User: The target is bacterial ATP synthase subunit delta: MDSSAKILAKRYAKAYMGLDGKAHTAALEAAAHAKLEGLRLVSDAATPHLKILTHPAVNSGVKLEALAKILGPAGKGHAADFAGLLVRQGRFNLFEEIARDCLAIFDRFCGVVRAEVTSRFPLSDGELKRMTEMLSGPEGRKIMLLNVTEERVLGGFEIKVGDTLIDATVRGRLDALRAGLIKG

The starting minibinder is: GEEEVLEELKELFKEGREELKKRSGENFDIEEVLEFIRDAVEKFSDEIEEKGESPEEVASDMEDLAEFYAKRDPSNVFEVLKNFLIDFLTDR

Structure prediction before any mutation:
Amino acid sequence: MDSSAKILAKRYAKAYMGLDGKAHTAALEAAAHAKLEGLRLVSDAATPHLKILTHPAVNSGVKLEALAKILGPAGKGHAADFAGLLVRQGRFNLFEEIARDCLAIFDRFCGVVRAEVTSRFPLSDGELKRMTEMLSGPEGRKIMLLNVTEERVLGGFEIKVGDTLIDATVRGRLDALRAGLIKG
Amino acid sequence: GEEEVLEELKELFKEGREELKKRSGENFDIEEVLEFIRDAVEKFSDEIEEKGESPEEVASDMEDLAEFYAKRDPSNVFEVLKNFLIDFLTDR
């Protein structure tokens, strides 16, 4: 999939989820989760038939009729209507990428926090797991922890959580992280 | 600049939402929403073209999204359309 198609897929995912600019609430999370489940059901039903639904020689009317038959009783709701929209526009080839982008949007909406640890040598899986657990805190915040190696780090490590940088010696700062001194 | 264009776009959508609400109440007339979309895309057509996008294709996409949202979640239609167009103008 080329870069322009990936950008368009992200725009459609944002539009489908309708969460842009909204503060998290339990009601919005439940609605977004239902939208995701709908996409999964459509994907499960439509994936065996992708060749016909995306074939350039098949007009959109035939594809829409096929989609309705493929979905059957599941052809009602937000996800089915959205799939029909993509078929009408000749963009159903974007469906899987859109669904992945919707999941990423949902994860961010639910408080996934990106963290990066920079060290001289790769950290062990155990060390990364401990850091992830400490950064998650008592509420179990989801952390996406990425280890990056840089020779400039002579000892210890640097942790970036959002825009906040934590410079630590390995022993002292690791103990502080265990005690729940998590920023951000 | 980009900030001025974005502020103009946001104000246009706010005014459009208020005007169409006066005419049709909380259930917007879809044909009036579609006309609003065409006018909005035309107003920002130069900016859309500067980003390498087709104003006609953007308008068509927004019209289909408007019909989708008018059917399923009409209270969110203007916010979704505004954000979709912003994405084209900011390469998002």

Model: All structures and changes in binding here are predictions, not measurements.

User: What happens when the binder takes asparagine 76 to lysine and arginine 92 to aspartate?

Model: Asn76 hydrogen-bonds to target Lys22, and the backbone of Arg92 to target Arg11. The pair gives a large predicted loss, with no reliable binding pose. Lys76 may repel the target's lysine, but the two effects cannot be separated.

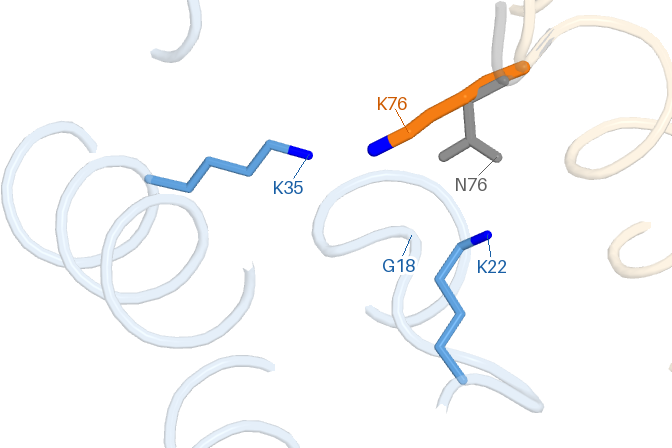
Asparagine 76 to lysine, with the old side chain gray, the new one orange, and target Gly18, Lys22 and Lys35 blue. These views use one predicted model apiece and draw its polar contacts as dashes; the description keeps to bonds found in a majority of the models.

User: What about phenylalanine 84 to methionine?

Model: Phe84, on the binder's fourth helix, rests against target Arg11 and Tyr12. The predicted loss is large, and the binder's placement becomes uncertain. A flexible chain probably cannot replace the ring's broad packing surface.

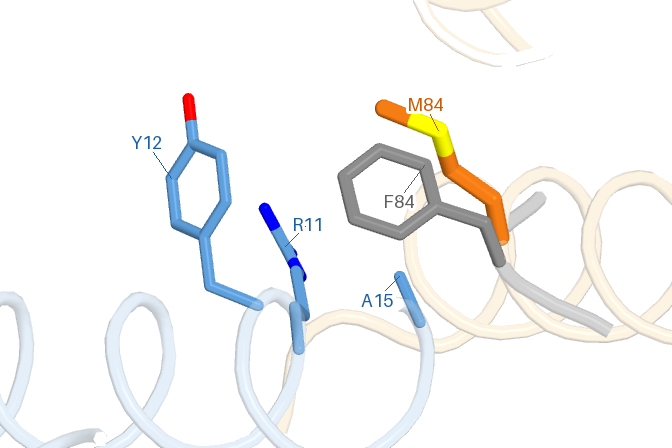
Phenylalanine 84 to methionine, beside target Arg11, Tyr12 and Ala15.

User: And aspartate 87 to glutamate?

Model: Asp87, a turn further along, touches target Arg11 and forms a salt bridge with target Lys14. A large predicted loss follows, without a dependable pose. The charge is unchanged, so side-chain length seems to matter.

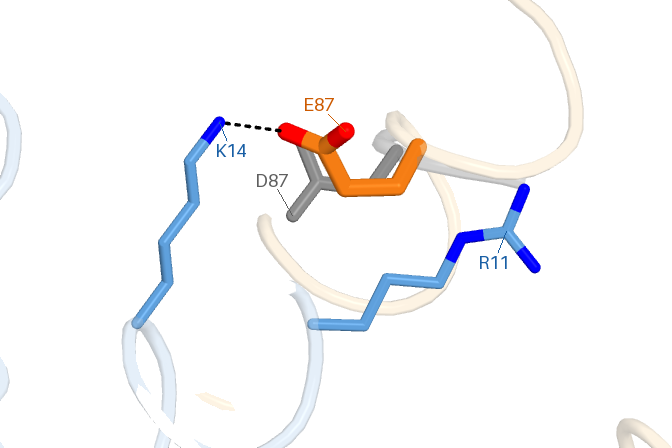
Aspartate 87 to glutamate, near target Arg11 and Lys14.

User: How does phenylalanine 84 to glutamate fare?

Model: This removes the ring lying against target Arg11 and Tyr12, at a large predicted loss. No convincing complex emerges. Like methionine, glutamate lacks an aromatic face, and burying its charge may add a cost.

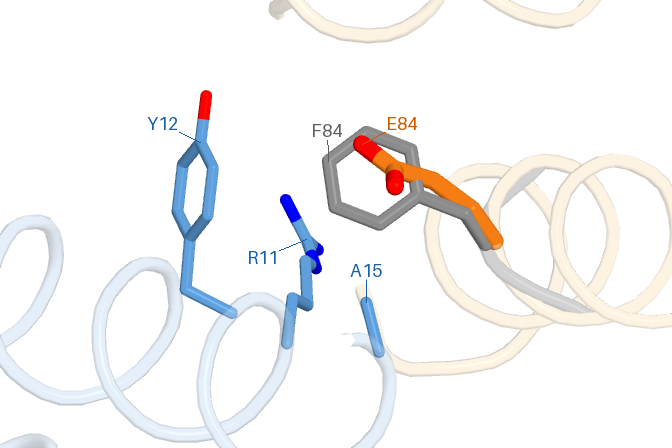
Phenylalanine 84 to glutamate, laid onto the baseline pose by target Arg11, Tyr12 and Ala15.

User: What does aspartate 61 to tryptophan do?

Model: Asp61, on the binder's third helix, touches and hydrogen-bonds to target Tyr12 and pairs with target Arg91. The step brings a large predicted loss and leaves the pose unresolved. Tryptophan cannot make the salt bridge and may crowd the site.

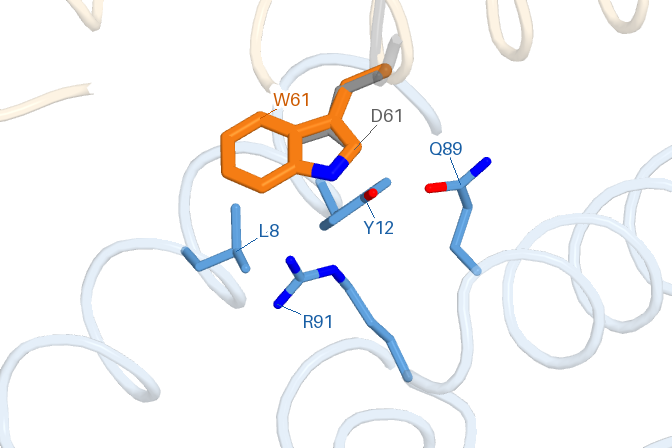
Aspartate 61 to tryptophan, among target Leu8, Tyr12, Gln89 and Arg91.

User: And glutamate 79 to threonine?

Model: Glu79, on the fourth helix, only grazes target Asp20. There is a large predicted loss, with no trustworthy pose. The contacts do not explain it, though branched threonine may weaken the helix.

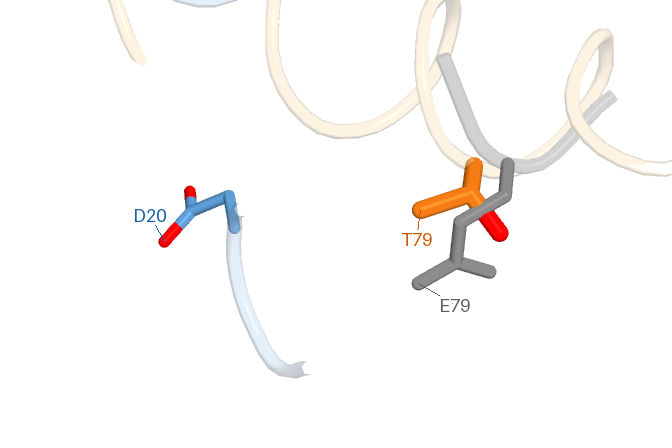
Glutamate 79 to threonine, near target Asp20.

User: What follows from asparagine 83 to aspartate?

Model: Asn83, on the same helix, lies against target Asp20. The result is a large predicted loss. The binder has no clear placement, plausibly because two negative charges would now meet.

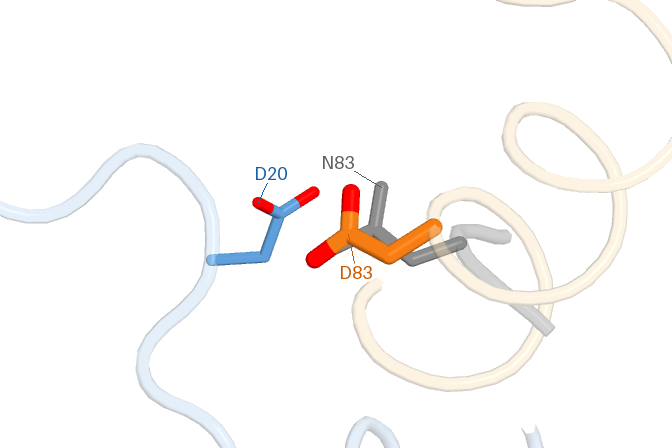
Asparagine 83 to aspartate, beside target Asp20.

User: How about arginine 92 to asparagine?

Model: Arg92, the binder's last residue, hydrogen-bonds through its backbone to target Arg11. This is a predicted gain, and it becomes the baseline. Asn92 keeps that bond, while binder Leu65 loses contact with target Tyr12. Removing a positive charge near target Arg11 and Lys14 may ease repulsion.

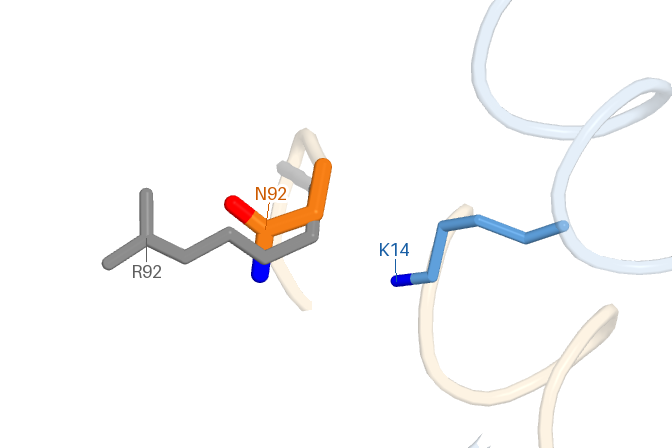
Arginine 92 to asparagine, near target Lys14.

User: What about leucine 65 to valine?

Model: In the baseline, Leu65 on the third helix nestles against target Ala15 and Leu85. Shortening it causes a large predicted loss and an uncertain pose. Valine probably reaches this nonpolar patch less well, and it is less suited to helices.

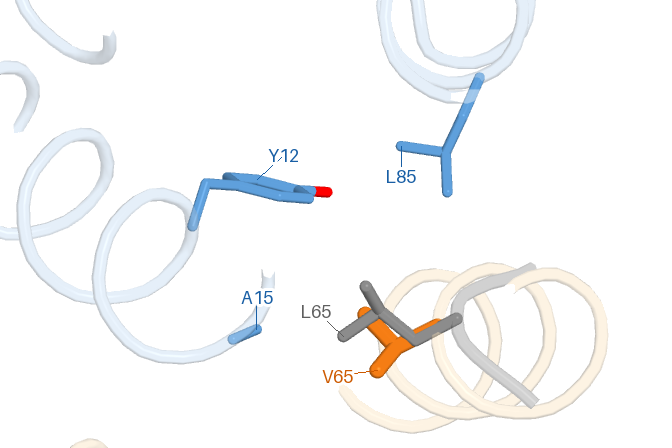
Leucine 65 to valine, with target Tyr12, Ala15 and Leu85.

User: And phenylalanine 88 to glutamate?

Model: Phe88, late in the fourth helix, leans on target Arg11. The replacement gives a predicted loss. Glu88 still touches that arginine and adds a salt bridge to it, which apparently does not make up for the lost nonpolar surface.

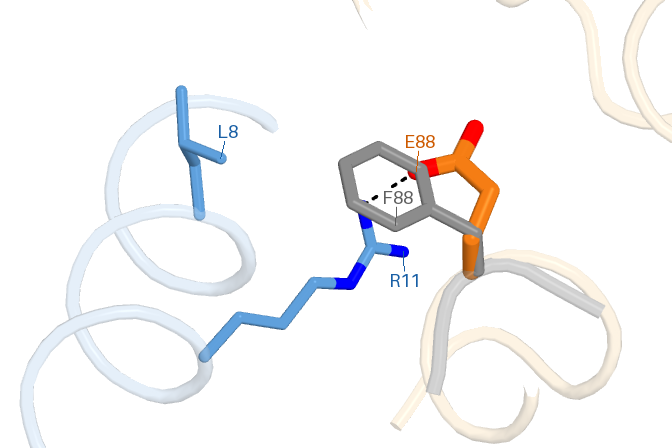
Phenylalanine 88 to glutamate, by target Leu8 and Arg11.

User: What comes of tyrosine 69 to valine with asparagine 92 to tyrosine?

Model: Tyr69, on the third helix, touches target Ala15 and hydrogen-bonds to the target backbone at Ala15 and Tyr16. Asn92 holds the backbone bond to target Arg11. Together the replacements produce a large predicted loss, with no settled pose. Valine cannot make tyrosine's side-chain hydrogen bonds, but either change could be responsible.

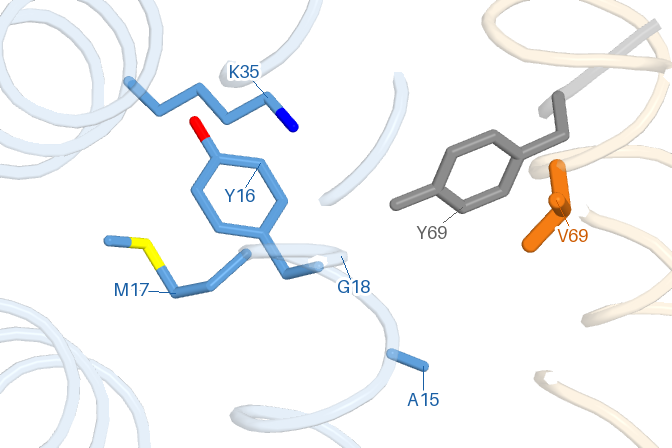
Tyrosine 69 to valine, near target Ala15, Tyr16, Met17, Gly18 and Lys35.

User: And arginine 72 to leucine with aspartate 87 to glutamate?

Model: Arg72, on the third helix, contacts target Gly77 and His78, hydrogen-bonds to that glycine's backbone and pairs with target Asp81. Asp87 meets target Arg11 and Lys14. The predicted loss is large, and the new contacts are uncertain. Glutamate 87 is already costly in the starting design, so leucine's share is unknown.

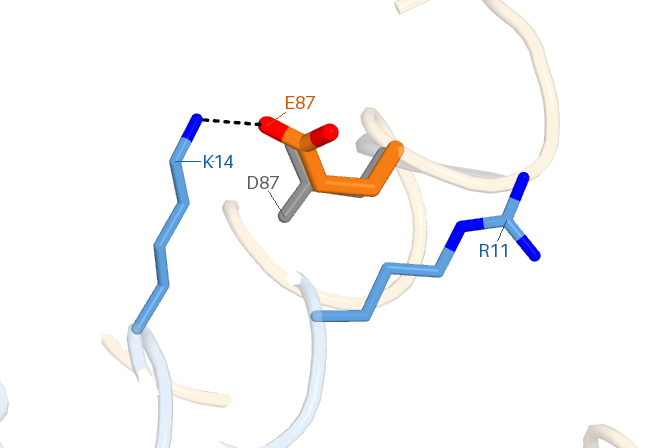
Aspartate 87 to glutamate in the paired step, beside target Arg11 and Lys14.

User: How does aspartate 61 to glutamate do?

Model: Asp61 links target Tyr12 and Arg91, and lengthening it brings a large predicted loss. Glu61 keeps the salt bridge but loses the tyrosine. Binder Glu53 also parts from target Arg11, and binder Asn76 from target Lys22. Taken with the tryptophan result, this suggests the site needs a short acid.

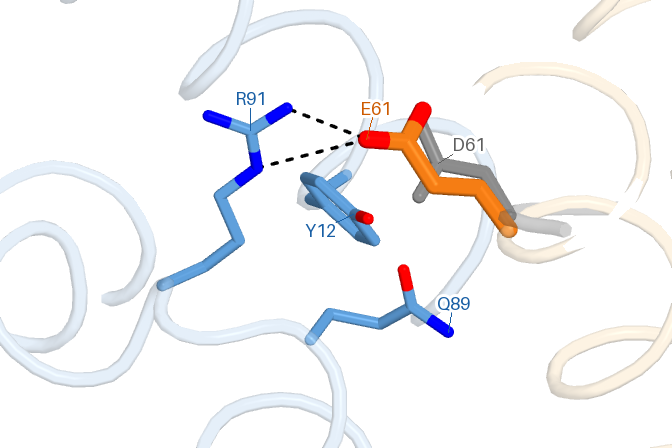
Aspartate 61 to glutamate, with target Tyr12, Gln89 and Arg91.

User: What about aspartate 87 to glutamate alone on this baseline?

Model: Asp87 still touches target Arg11 and pairs with target Lys14. Again the predicted loss is large, with no reliable pose. The extra carbon probably misplaces the charge, whether binder position 92 is arginine or asparagine.

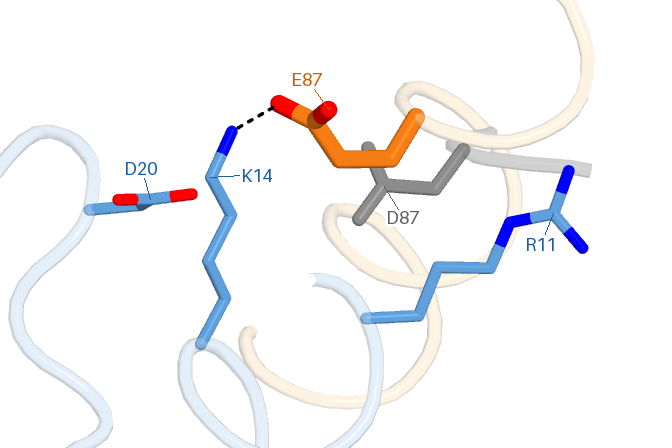
Aspartate 87 to glutamate, near target Arg11, Lys14 and Asp20.

User: And asparagine 92 to aspartate?

Model: Asn92 reaches target Arg11 only through its backbone. This step shows a large predicted loss and no well-defined complex. The contacts offer no explanation, though aspartate here may also contribute to the first step's loss.

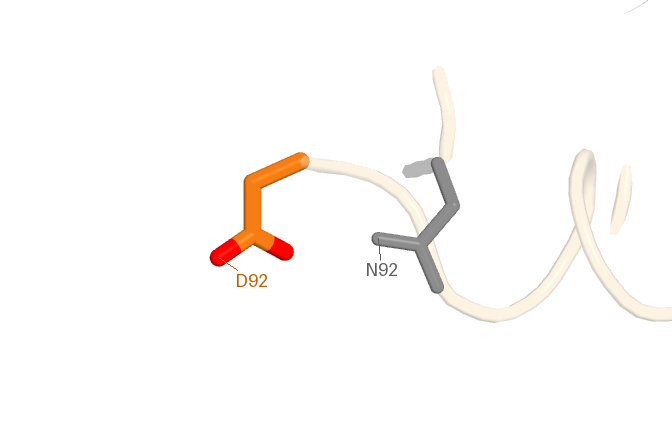
Asparagine 92 to aspartate, laid onto the baseline pose, with no target residue close enough to draw.

User: What does arginine 72 to histidine do?

Model: Arg72 lies against target Gly77 and His78, bonding to the glycine's backbone and to target Asp81. A large predicted gain makes this the baseline. His72 keeps the packing, drops the backbone bond and trades the salt bridge for a hydrogen bond to the same aspartate. A compact ring may fit with less cost in flexibility than a long arginine.

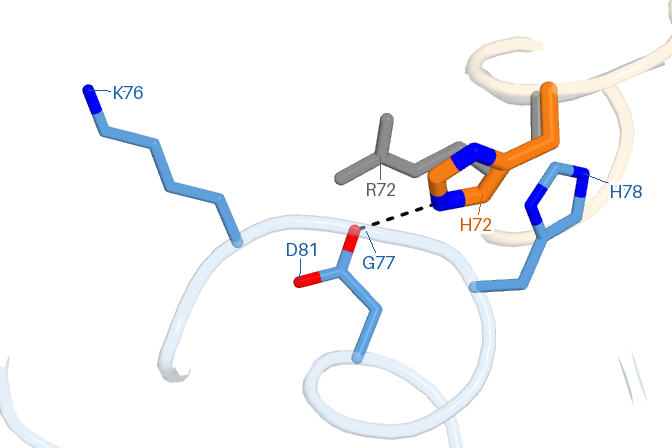
Arginine 72 to histidine, beside target Lys76, Gly77, His78 and Asp81.

User: How about leucine 65 to proline?

Model: Leu65 now touches target Ala15. The replacement leads to a large predicted loss, without a credible pose. Proline, like valine, lacks leucine's reach, and it probably distorts the third helix too.

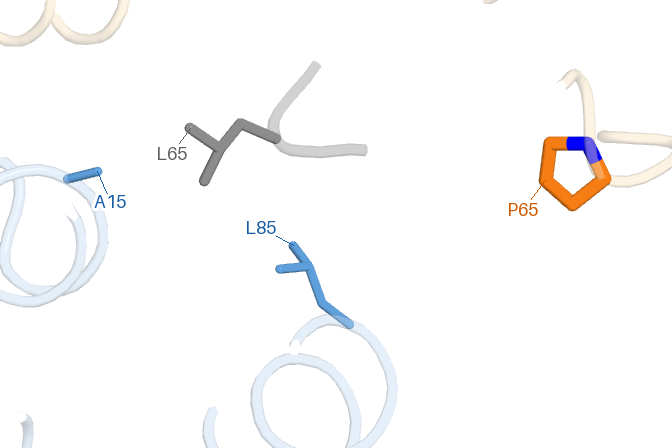
Leucine 65 to proline, laid onto the baseline pose by target Ala15 and Leu85.

User: And aspartate 64 to alanine with phenylalanine 88 to valine?

Model: Asp64, on the third helix, touches target Leu85 and Gln89, hydrogen-bonds to the latter and pairs with target Arg88. Binder Phe88 rests on target Arg11. The pair yields a predicted gain and is carried forward.

Ala64 and Val88 keep the packing, though aspartate's polar bonds disappear. Binder Leu65 regains target Tyr12 and binder Phe68 reaches target Leu85, while binder Asp87 nears the like-charged target Asp20. Smaller nonpolar side chains may let the helices settle closer, but neither replacement can be credited alone.

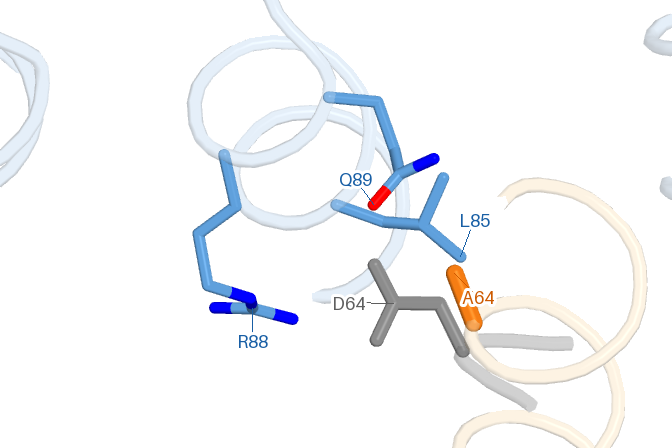
Aspartate 64 to alanine, near target Leu85, Arg88 and Gln89.

User: Which design ranks best overall?

Model: The one combining arginine 92 to asparagine, arginine 72 to histidine, aspartate 64 to alanine and phenylalanine 88 to valine. It has a confidently modelled interface and a large predicted gain over the start.

Its sequence is: GEEEVLEELKELFKEGREELKKRSGENFDIEEVLEFIRDAVEKFSDEIEEKGESPEEVASDMEALAEFYAKHDPSNVFEVLKNFLIDVLTDN

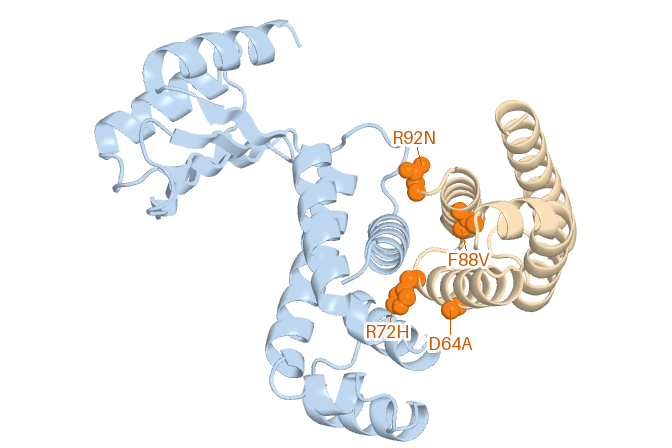
The final complex, with the target pale blue, the binder pale orange and side chains differing from the start as orange spheres.

User: What does this target want from a binder?

Model: The predictions favor a nonpolar center on the binder's third and fourth helices: Leu65 against target Tyr12 and Ala15, aromatic Phe84 against target Arg11, and Phe68 among target Tyr16, His78, Phe82 and Leu85. Binder Tyr69 adds hydrogen bonds to the target backbone, although neither it nor Phe68 is varied alone.

Around that center, they favor short acids at binder positions 61 and 87, facing target Arg91 and Lys14, histidine at 72 facing target Asp81, and neutral asparagine at the binder's end. Small nonpolar residues at binder positions 64 and 88 are favored as a pair.

They disfavor lengthening either short acid, placing acids at binder positions 83, 84, 88 or 92, removing the ring at 84, and using valine or proline at 65 or threonine at 79. Fit appears to count for more than an added salt bridge.